# Substitutions in a 69-Residue Minibinder against a Bacterial Ig-like Domain

The target is a bacterial Ig-like domain-containing protein from Pseudonocardiaceae; the sequence used here may be one domain of it.

Target sequence: MIELVLDKRSITAGEQLAVRLVNRSDVPLMTGLPIREMRWNGQRWVRIERLGVWPAIGILLKPGQSTEAQTWPFGGLPEPGRYRLTKPATYEGHPERRDVDRELVATATFEVTDG

The site combines strand residues Met30, Ile57 to Leu61, Gln70 and Thr71 with loop residues that include Leu33, Val53 to Ala56, Lys62, Gln65, Ser66, Glu68, Ala69 and Phe74. Much of it is hydrophobic, with charge at Lys62 and Glu68 and exposed backbone along the strands.

The binder is a minibinder built from helices and strands.

Starting binder sequence: MVLVFRDEEEFRRAFRELSEEGKVIIYPGYSKDGEPVYVIANNVRELVEKLSEVADEEVVEQLRRYFRV

This is the structural model for those sequences.
Amino acid sequence: MIELVLDKRSITAGEQLAVRLVNRSDVPLMTGLPIREMRWNGQRWVRIERLGVWPAIGILLKPGQSTEAQTWPFGGLPEPGRYRLTKPATYEGHPERRDVDRELVATATFEVTDG
Amino acid sequence: MVLVFRDEEEFRRAFRELSEEGKVIIYPGYSKDGEPVYVIANNVRELVEKLSEVADEEVVEQLRRYFRV
Repeated sequence: MIELVLDKRSITAGEQLAVRLVNRSDVPLMTGLPIREMRWNGQRWVRIERLGVWPAIGILLKPGQSTEAQTWPFGGLPEPGRYRLTKPATYEGHPERRDVDRELVATATFEVTDG
Repeated sequence: MVLVFRDEEEFRRAFRELSEEGKVIIYPGYSKDGEPVYVIANNVRELVEKLSEVADEEVVEQLRRYFRV
């Protein structure tokens, strides 16, 4: 499995949050920069749309390895609320395994408060 | 350690060897001139430093923002 690890579960606007993906599976994985953001609107999670394109960076994670921290927020000052982050990874092919091209996702939630 | 390649096959061979030793970060992209370029690094800081020499400034700025480096 993979896990999305946050250094904090609650921040005020203006503070930063460190986000890491940890490979807790027994196979090598590849991930990149993309992280999907959602905010709770009282009834459902609503995706936060951002303009722009993530750079095409590949990060190889062997079993037990984690990415270096990406810093949230990715842009602007966030509104108070409940947030959810989702980050994908894919199996890194191995000749003996011939794993299917399967995407794994990890999710974590946190809050932004007024302070 | 940071390696730069212009040839995809040399890059893939180096990536395979280095991936057995530790964590590897790659940039299979394009130089400022639009030519293919492949960079392998051990960490984000080394990657960003090398990319500031060979890649589009927009890519470098985005990486610095996301990793705060």

In the starting model, binder strand 2 lies along the target's Ile57 to Leu61 strand, with backbone hydrogen bonds from Val24 to Leu60 and from Ile26 to Gly58. Helix 3 covers the target around Trp54, Pro55 and Gln70, while helices 1 and 2 add contacts at the edges.

Structures and binding outcomes alike are computed from predictions of the interface; none has been measured. Each design is compared with the current lead, which is at first the starting binder.

## 1. Y27H + Y66F

Tyr27, in binder strand 2, packs against target Ile57. Tyr66, in helix 3, packs against Trp54 and Phe74, and its backbone hydrogen-bonds with the backbone of Thr71. This design replaces both tyrosines, giving histidine at 27 and phenylalanine at 66.

Engineered into the current lead, Y27H + Y66F is predicted to loosen binding to the target. The lead is unchanged.

His27 still packs against Ile57, and Phe66 keeps its earlier contacts while adding Pro55. Binder Phe15 loses its packing on Leu60. Histidine is smaller and more polar than tyrosine, which may suit the greasy Ile57 less well, but the two substitutions are not separated here.

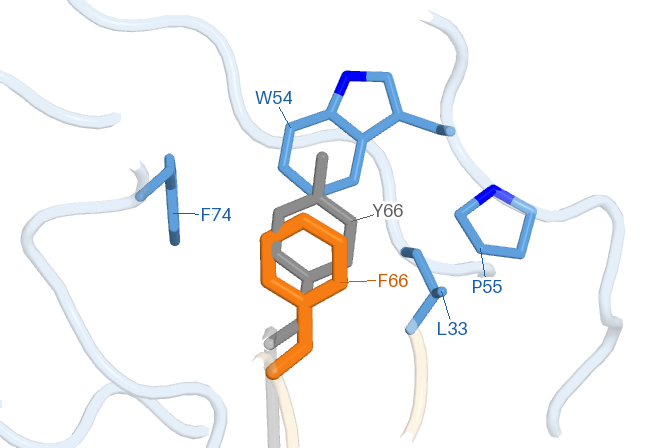
Close-up of Y66F with target residues Leu33, Trp54, Pro55 and Phe74; the old side chain is gray, the new one orange and the target blue. Here and below, any dashes link polar atoms that lie close in one sampled model; the text counts only contacts that most of the models share.

## 2. R68N

Arg68 sits in the loop after helix 3, near the binder's C-terminus, and packs against target Thr71. Asparagine is shorter and carries no charge.

Applied to the current lead, R68N is predicted to favor binding. It is carried forward, and the lead now has Asn68.

The new side chain makes only marginal contact with target Gln16 and Thr71, so the gain does not come from added contacts. One possible reason is that a long, flexible, charged side chain is costly to hold at this edge and a compact neutral one is less so; the contacts themselves do not settle it.

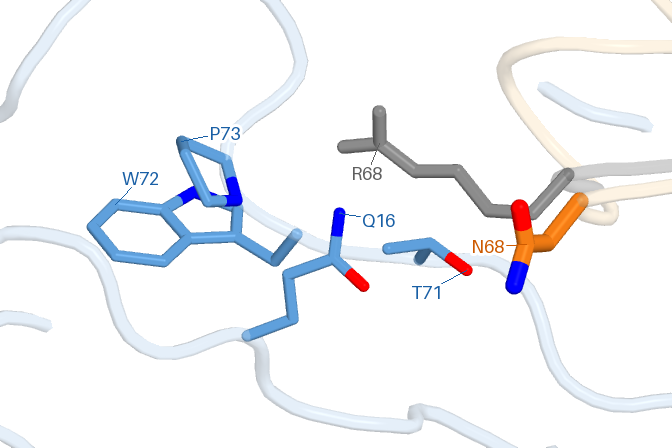
Close-up of R68N with target residues Gln16, Thr71, Trp72 and Pro73.

## 3. E20D

Glu20 lies near the end of helix 1. Its backbone, rather than its side chain, hydrogen-bonds to target Lys62. Aspartate keeps the negative charge on a side chain one carbon shorter.

For the E20D design, the predicted binding affinity holds steady. The lead keeps Glu20.

The backbone hydrogen bond to Lys62 remains. Since the charge is also unchanged, the shorter side chain probably alters little that matters to the interface.

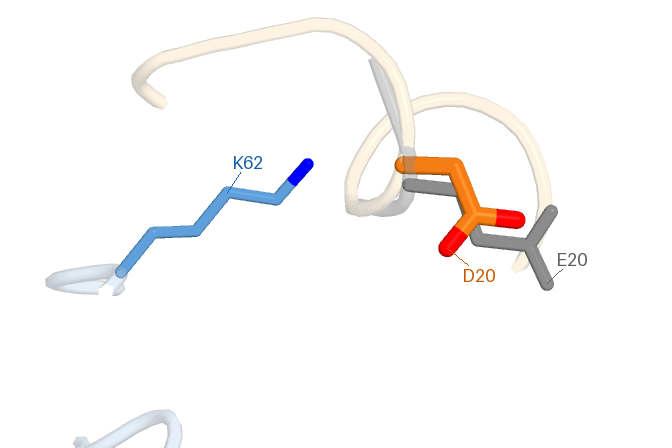
Close-up of E20D with target residue Lys62.

## 4. F67W

Phe67, near the end of helix 3, packs against target Leu33, Glu68, Ala69 and Gln70. Tryptophan offers a larger aromatic surface at the same place.

Summary for F67W: a neutral change, by prediction. The lead keeps Phe67.

Trp67 still packs on Leu33 and Gln70 and reaches Ile57, but it gives up Glu68 and Ala69. Binder Leu47 also loses its packing on Ile57. The likely reading is an exchange, in which the larger ring gains some hydrophobic contact and loses some elsewhere.

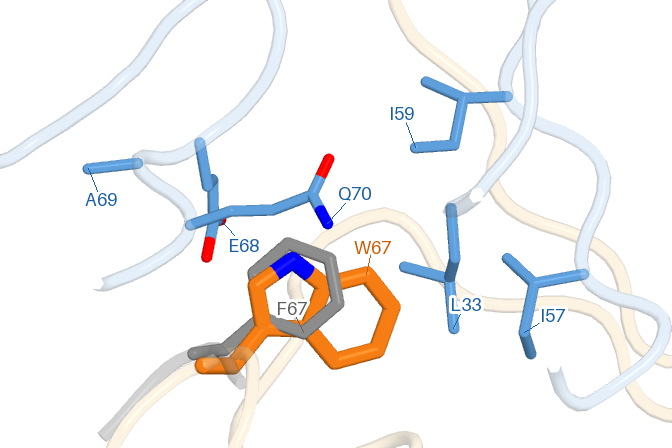
Close-up of F67W with target residues Leu33, Ile57, Ile59, Glu68, Ala69 and Gln70.

## 5. N43S + V48I

Asn43, in the loop before helix 2, only grazes target Glu68. Val48, within helix 2, has no lasting contact with the target. Serine is a smaller polar residue, and isoleucine extends valine by one carbon.

The complex formed by the target and the binder bearing N43S + V48I is likely no different from the one with the current lead. Neither substitution is carried forward.

Ser43 still only brushes Glu68, and Ile48 remains without a steady partner on the target. Two mild replacements at positions that contribute little contact would be expected to have little effect.

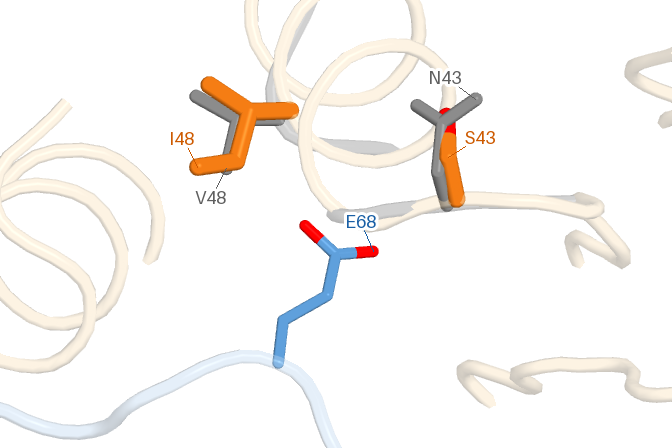
Close-up of N43S + V48I with target residue Glu68.

## 6. Y27M + N43A

Tyr27 packs against target Ile57 from strand 2, and Asn43 lightly touches Glu68 from its loop. Methionine is hydrophobic and flexible but has no ring; alanine removes the polar group at 43.

Engineered into the current lead, Y27M + N43A is predicted to loosen binding to the target. The lead keeps Tyr27 and Asn43.

Met27 still packs on Ile57, but binder Leu47 and Leu63 both lose their contacts with that residue. Lys23 gains packing on Ile59. Losing the flat, rigid tyrosine ring may weaken the cluster around Ile57, though the contribution of N43A is not isolated.

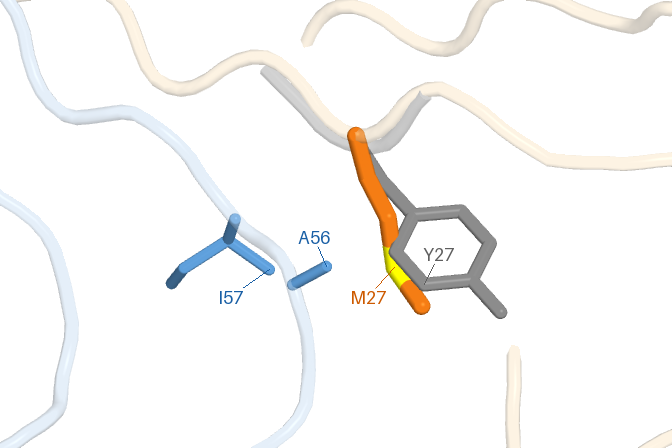
Close-up of Y27M with target residues Ala56 and Ile57.

## 7. K23E

Lys23 sits in the loop just before strand 2. It packs against target Gln65, and its side chain hydrogen-bonds to the backbone of Ser66. Glutamate reverses the charge.

Applied to the current lead, K23E is predicted to disfavor binding. The lead keeps Lys23.

Both the Gln65 packing and the Ser66 hydrogen bond disappear, and Glu23 lies close to target Glu68. Neighboring Val24 gains packing on Leu60, which evidently does not compensate in the prediction. Repulsion between two negative side chains, together with the lost hydrogen bond, is the probable cause.

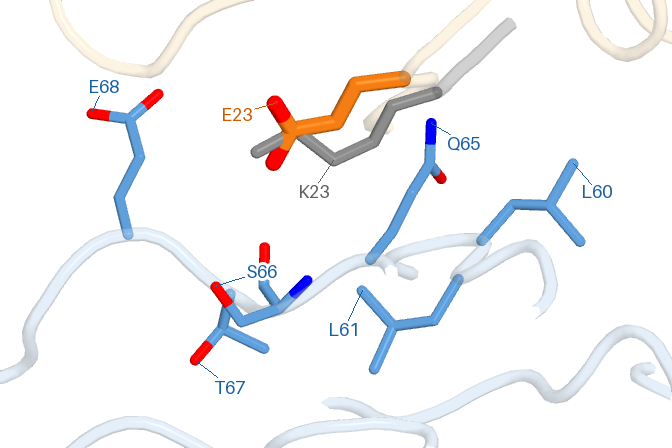
Close-up of K23E with target residues Leu60, Leu61, Gln65, Ser66, Thr67 and Glu68.

## 8. R16K

Arg16, on helix 1, has no steady contact with the target. Lysine preserves the positive charge on a different end group.

For the R16K design, the predicted binding affinity holds steady. The lead keeps Arg16.

Lys16 likewise finds no regular partner. With the charge retained and no contact at stake, a flat result is what simple chemistry would suggest.

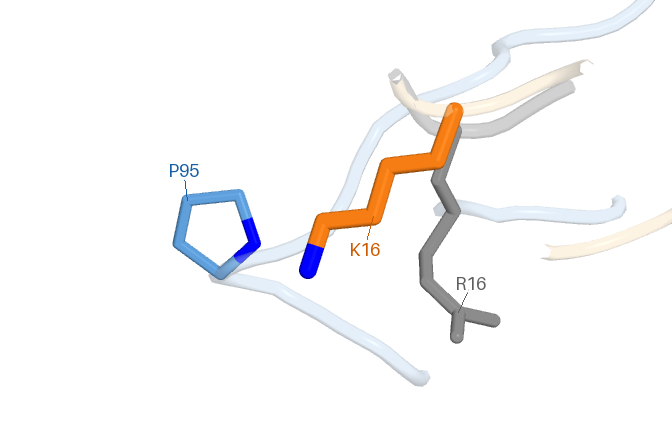
Close-up of R16K with target residue Pro95.

## 9. E21S + Y27D

Glu21, at the end of helix 1, makes slight contact with target Lys62. Tyr27 packs against Ile57. Serine removes a negative charge at 21, while aspartate places one at 27, in the middle of the strand.

Summary for E21S + Y27D: a large setback, by prediction. The lead keeps Glu21 and Tyr27.

The model no longer places the binder at the site with confidence, so no contacts can be read for either new residue. A charged side chain facing hydrophobic Ile57 is a plausible reason, but the design does not separate it from the loss of Glu21.

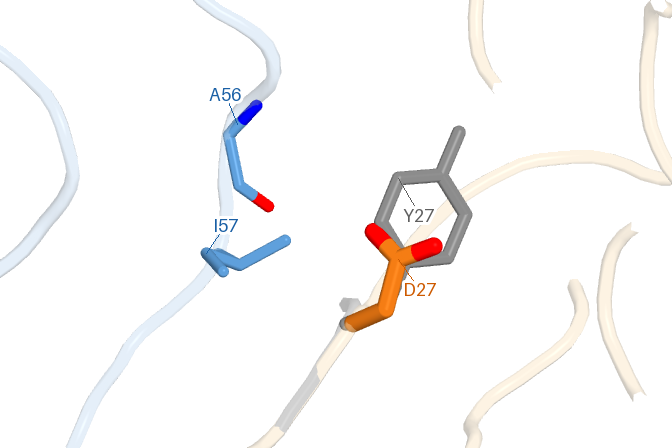
Close-up of Y27D with target residues Ala56 and Ile57.

## 10. I25Y

Ile25, in strand 2, packs against target Ile59. Tyrosine is much bulkier and adds a polar hydroxyl group.

The complex formed by the target and the binder bearing I25Y is likely much looser than the one with the current lead. The lead keeps Ile25.

Tyr25 still packs on Ile59, and Tyr66 gains Pro55, but Phe67 loses its packing on Glu68 and Ala69. The added bulk may crowd this part of the interface and disturb Phe67.

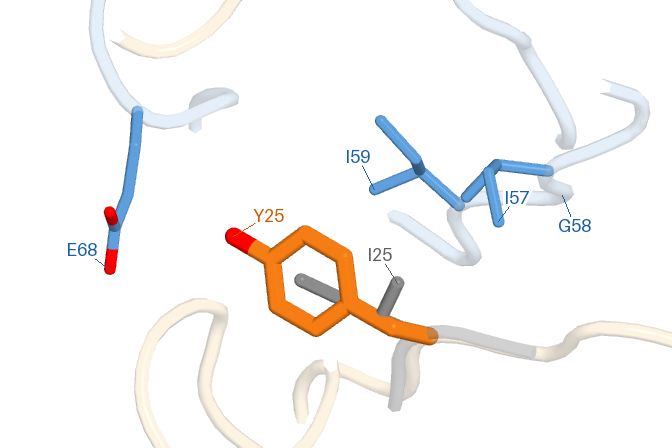
Close-up of I25Y with target residues Ile57, Gly58, Ile59 and Glu68.

## 11. F67L

Phe67 packs against target Leu33, Glu68, Ala69 and Gln70. Leucine remains hydrophobic but is smaller and lacks the aromatic ring.

Engineered into the current lead, F67L is predicted to loosen binding to the target. The lead keeps Phe67.

Only the Leu33 contact survives at position 67. Next to it, Tyr66 loses both its backbone hydrogen bond with Thr71 and its packing on Phe74, while Val24 gains Leu60. Leucine is probably too small to cover the surface that the phenylalanine ring spans.

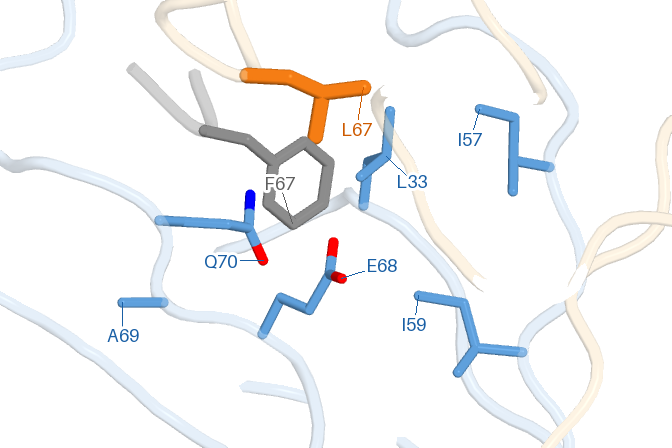
Close-up of F67L with target residues Leu33, Ile57, Ile59, Glu68, Ala69 and Gln70.

## 12. P28E + Y66I

Pro28, at the end of strand 2, barely meets target Ala56. Tyr66 packs on Trp54 and Phe74 and shares a backbone hydrogen bond with Thr71. Glutamate replaces the proline, and isoleucine, compact and branched, replaces the tyrosine.

Applied to the current lead, P28E + Y66I is predicted to favor binding strongly. Both substitutions are carried forward, joining Asn68 in the lead.

Glu28 forms a backbone hydrogen bond with the backbone of Ala56. Ile66 packs on Trp54, Pro55 and Gln70 and keeps the backbone link to Thr71, though the Phe74 contact is gone. Val24 gains Leu60, and Leu47 loses Ile57. Proline has a restricted backbone with less capacity for hydrogen bonding, so removing it may let the strand pairing extend; how much each substitution contributes is unknown.

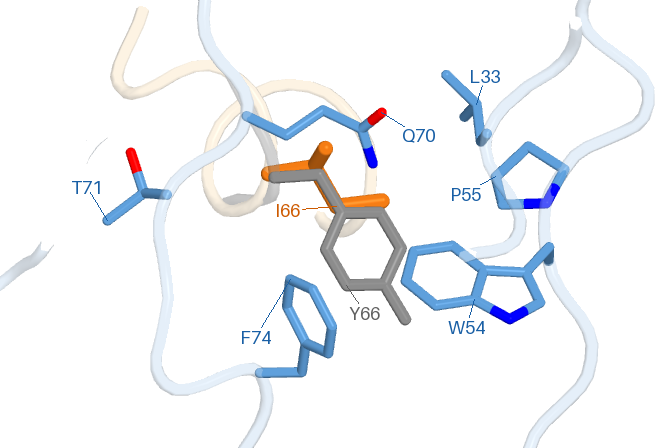
Close-up of Y66I with target residues Leu33, Trp54, Pro55, Gln70, Thr71 and Phe74.

## 13. S19A + N43T

Ser19, on helix 1, touches target Leu60 and Lys62 only lightly, as Asn43 does Glu68. Alanine removes a hydroxyl group at 19; threonine keeps a polar group at 43.

For the S19A + N43T design, the predicted binding affinity holds steady. The lead keeps Ser19 and Asn43.

Both new residues make the same faint contacts as the old ones. Small changes in size and polarity at such lightly engaged positions probably have little to act on.

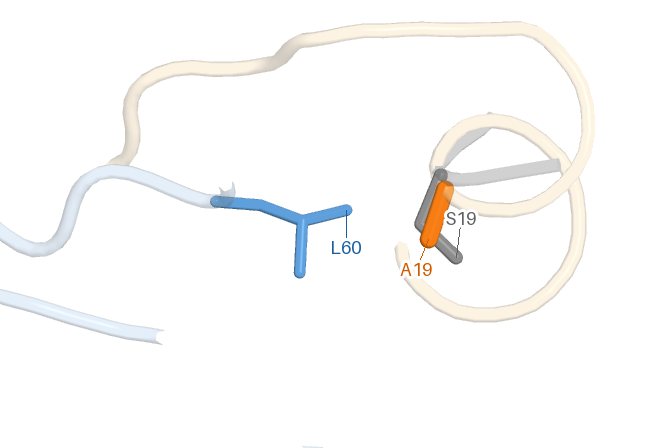
Close-up of S19A with target residue Leu60.

## 14. I26L + Q62Y

Ile26, in strand 2, pairs with target Gly58 through the backbone and packs on it. Gln62, in helix 3, packs on Pro55, and its side chain hydrogen-bonds to the backbone of Val53. Leucine rearranges the branching at 26; tyrosine brings an aromatic ring to 62.

Summary for I26L + Q62Y: a setback, by prediction. The lead keeps Ile26 and Gln62.

Leu26 retains both contacts with Gly58. Tyr62 packs on Trp54 and Pro55 but loses the hydrogen bond to Val53. Nearby, Leu63 loses Pro55 and Ile66 exchanges Trp54 for Phe74. The missing hydrogen bond is a reasonable suspect, although the paired substitutions leave this open.

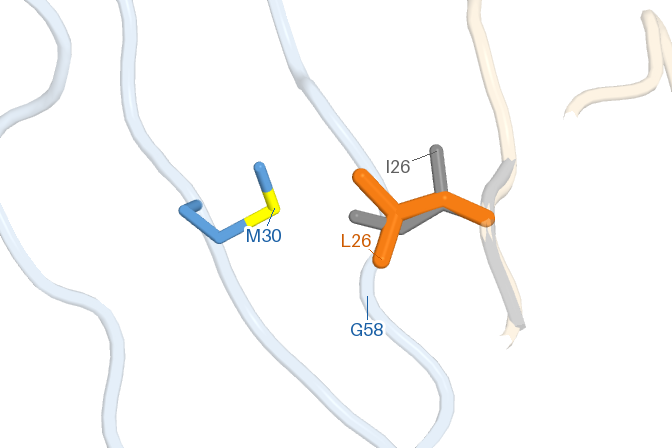
Close-up of I26L with target residues Met30 and Gly58.

## 15. I26V

Ile26 again pairs with and packs on target Gly58. Valine keeps the branched shape and is one carbon shorter.

The complex formed by the target and the binder bearing I26V is likely no different from the one with the current lead. The lead keeps Ile26.

Val26 preserves the backbone hydrogen bond and the packing on Gly58. Glycine has no side chain to fill against, so the lost carbon may simply cost little.

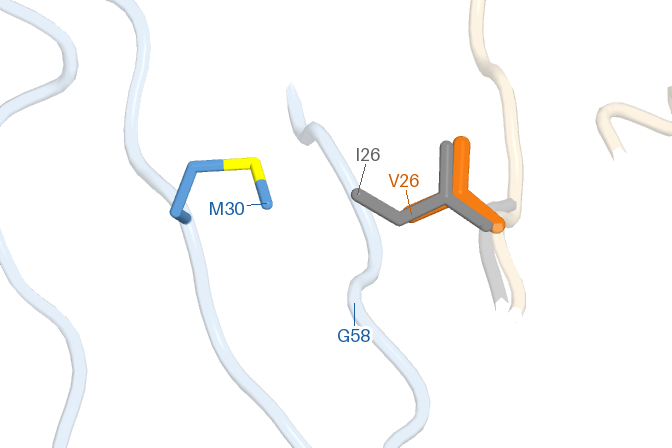
Close-up of I26V with target residues Met30 and Gly58.

## 16. N43T

Asn43 brushes target Glu68 from the loop before helix 2. Here threonine is introduced alone.

Engineered into the current lead, N43T is predicted to preserve binding to the target. The lead keeps Asn43.

Thr43 makes the same light contact with Glu68, while Lys23 loses its packing on Gln65. An uncharged polar side chain of similar size probably does much the same job at this position.

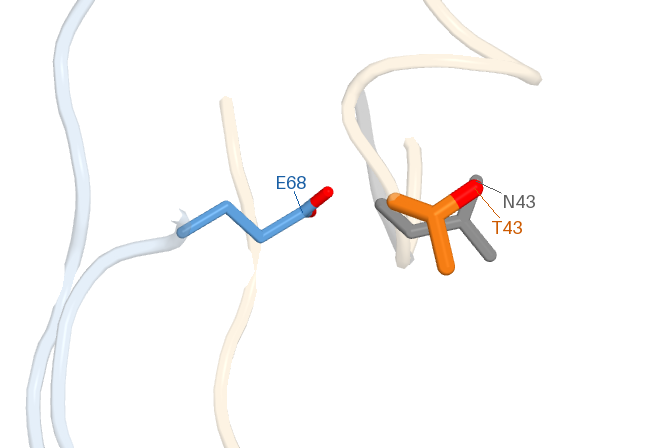
Close-up of N43T with target residue Glu68.

## 17. N43H + V44K

Asn43 lightly touches target Glu68. Val44, at the start of helix 2, packs on Glu68 and hydrogen-bonds to it through its backbone. Histidine introduces a ring at 43, and lysine a long, positively charged side chain at 44.

Applied to the current lead, N43H + V44K is predicted to disfavor binding strongly. The lead keeps Asn43 and Val44.

Lys44 keeps Val44's contacts and adds a side-chain hydrogen bond to the backbone of Ala69. Elsewhere, Val24 loses its backbone hydrogen bond and packing with Leu60, and Lys23 loses Leu61. The local contacts look favorable, so they do not explain the result; the loss of strand pairing fits it better, but its origin is unclear.

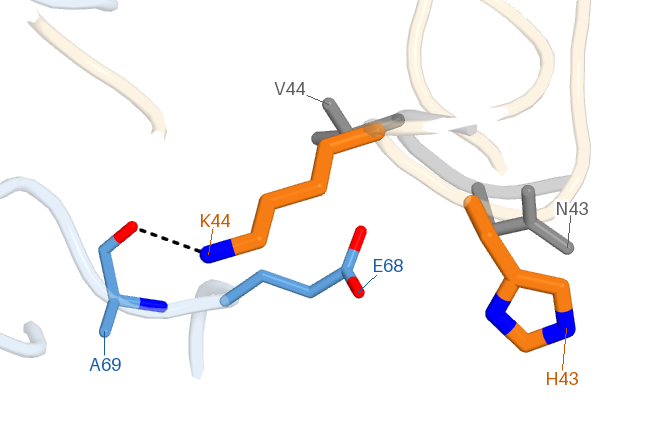
Close-up of N43H + V44K with target residues Glu68 and Ala69.

## The best design

The best design overall is the starting binder with P28E + Y66I + R68N. Its predicted binding is far better than the starting binder's, and its modelled interface is confident.

Final binder sequence: MVLVFRDEEEFRRAFRELSEEGKVIIYEGYSKDGEPVYVIANNVRELVEKLSEVADEEVVEQLRRIFNV

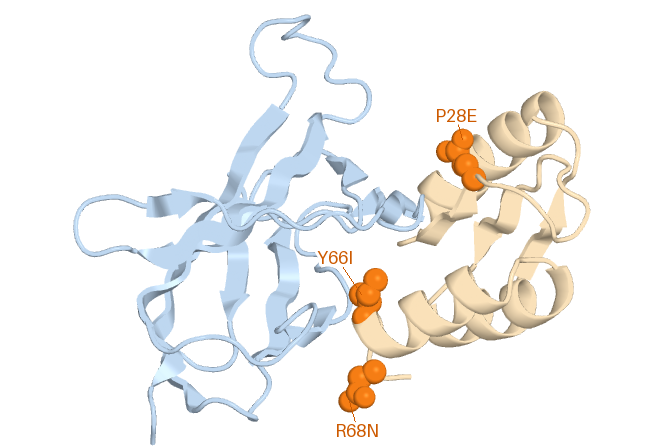
The whole complex, with the target in pale blue, the binder in pale orange and the side chains that differ from the start as orange spheres.

## What this target wants from a binder

The predictions favor a strand that pairs closely with the target's Ala56 to Leu60 stretch. Binder positions 24, 26 and 28 supply the backbone hydrogen bonds. Position 26 accepts isoleucine or valine, while proline at 28 is best avoided, with the caveat that P28E is tested only alongside Y66I. Position 25 favors a compact aliphatic side chain, and tyrosine there is strongly disfavored. Tyrosine at 27 is worth keeping against Ile57: histidine, methionine and aspartate all appear in weaker designs, though never alone.

On helix 3, position 67 needs a broad aromatic side chain, either phenylalanine or tryptophan, because leucine covers too little. Isoleucine at 66 suits the Trp54 and Pro55 surface in the best design, again with credit shared with P28E. Glutamine at 62 is a sensible choice for its hydrogen bond to Val53, although its replacement is tested only with I26L. At 68, compact, neutral asparagine is favored over arginine.

Near Glu68, position 23 favors lysine, and a negative charge there should be avoided. Positive charge is not a general remedy, however: the design with lysine at 44 fares far worse, so valine is the safer choice, even though N43H accompanies that change. Positions 16, 19, 20 and 43 tolerate the mild substitutions tried, which makes them better places to adjust other properties than to seek tighter predicted binding.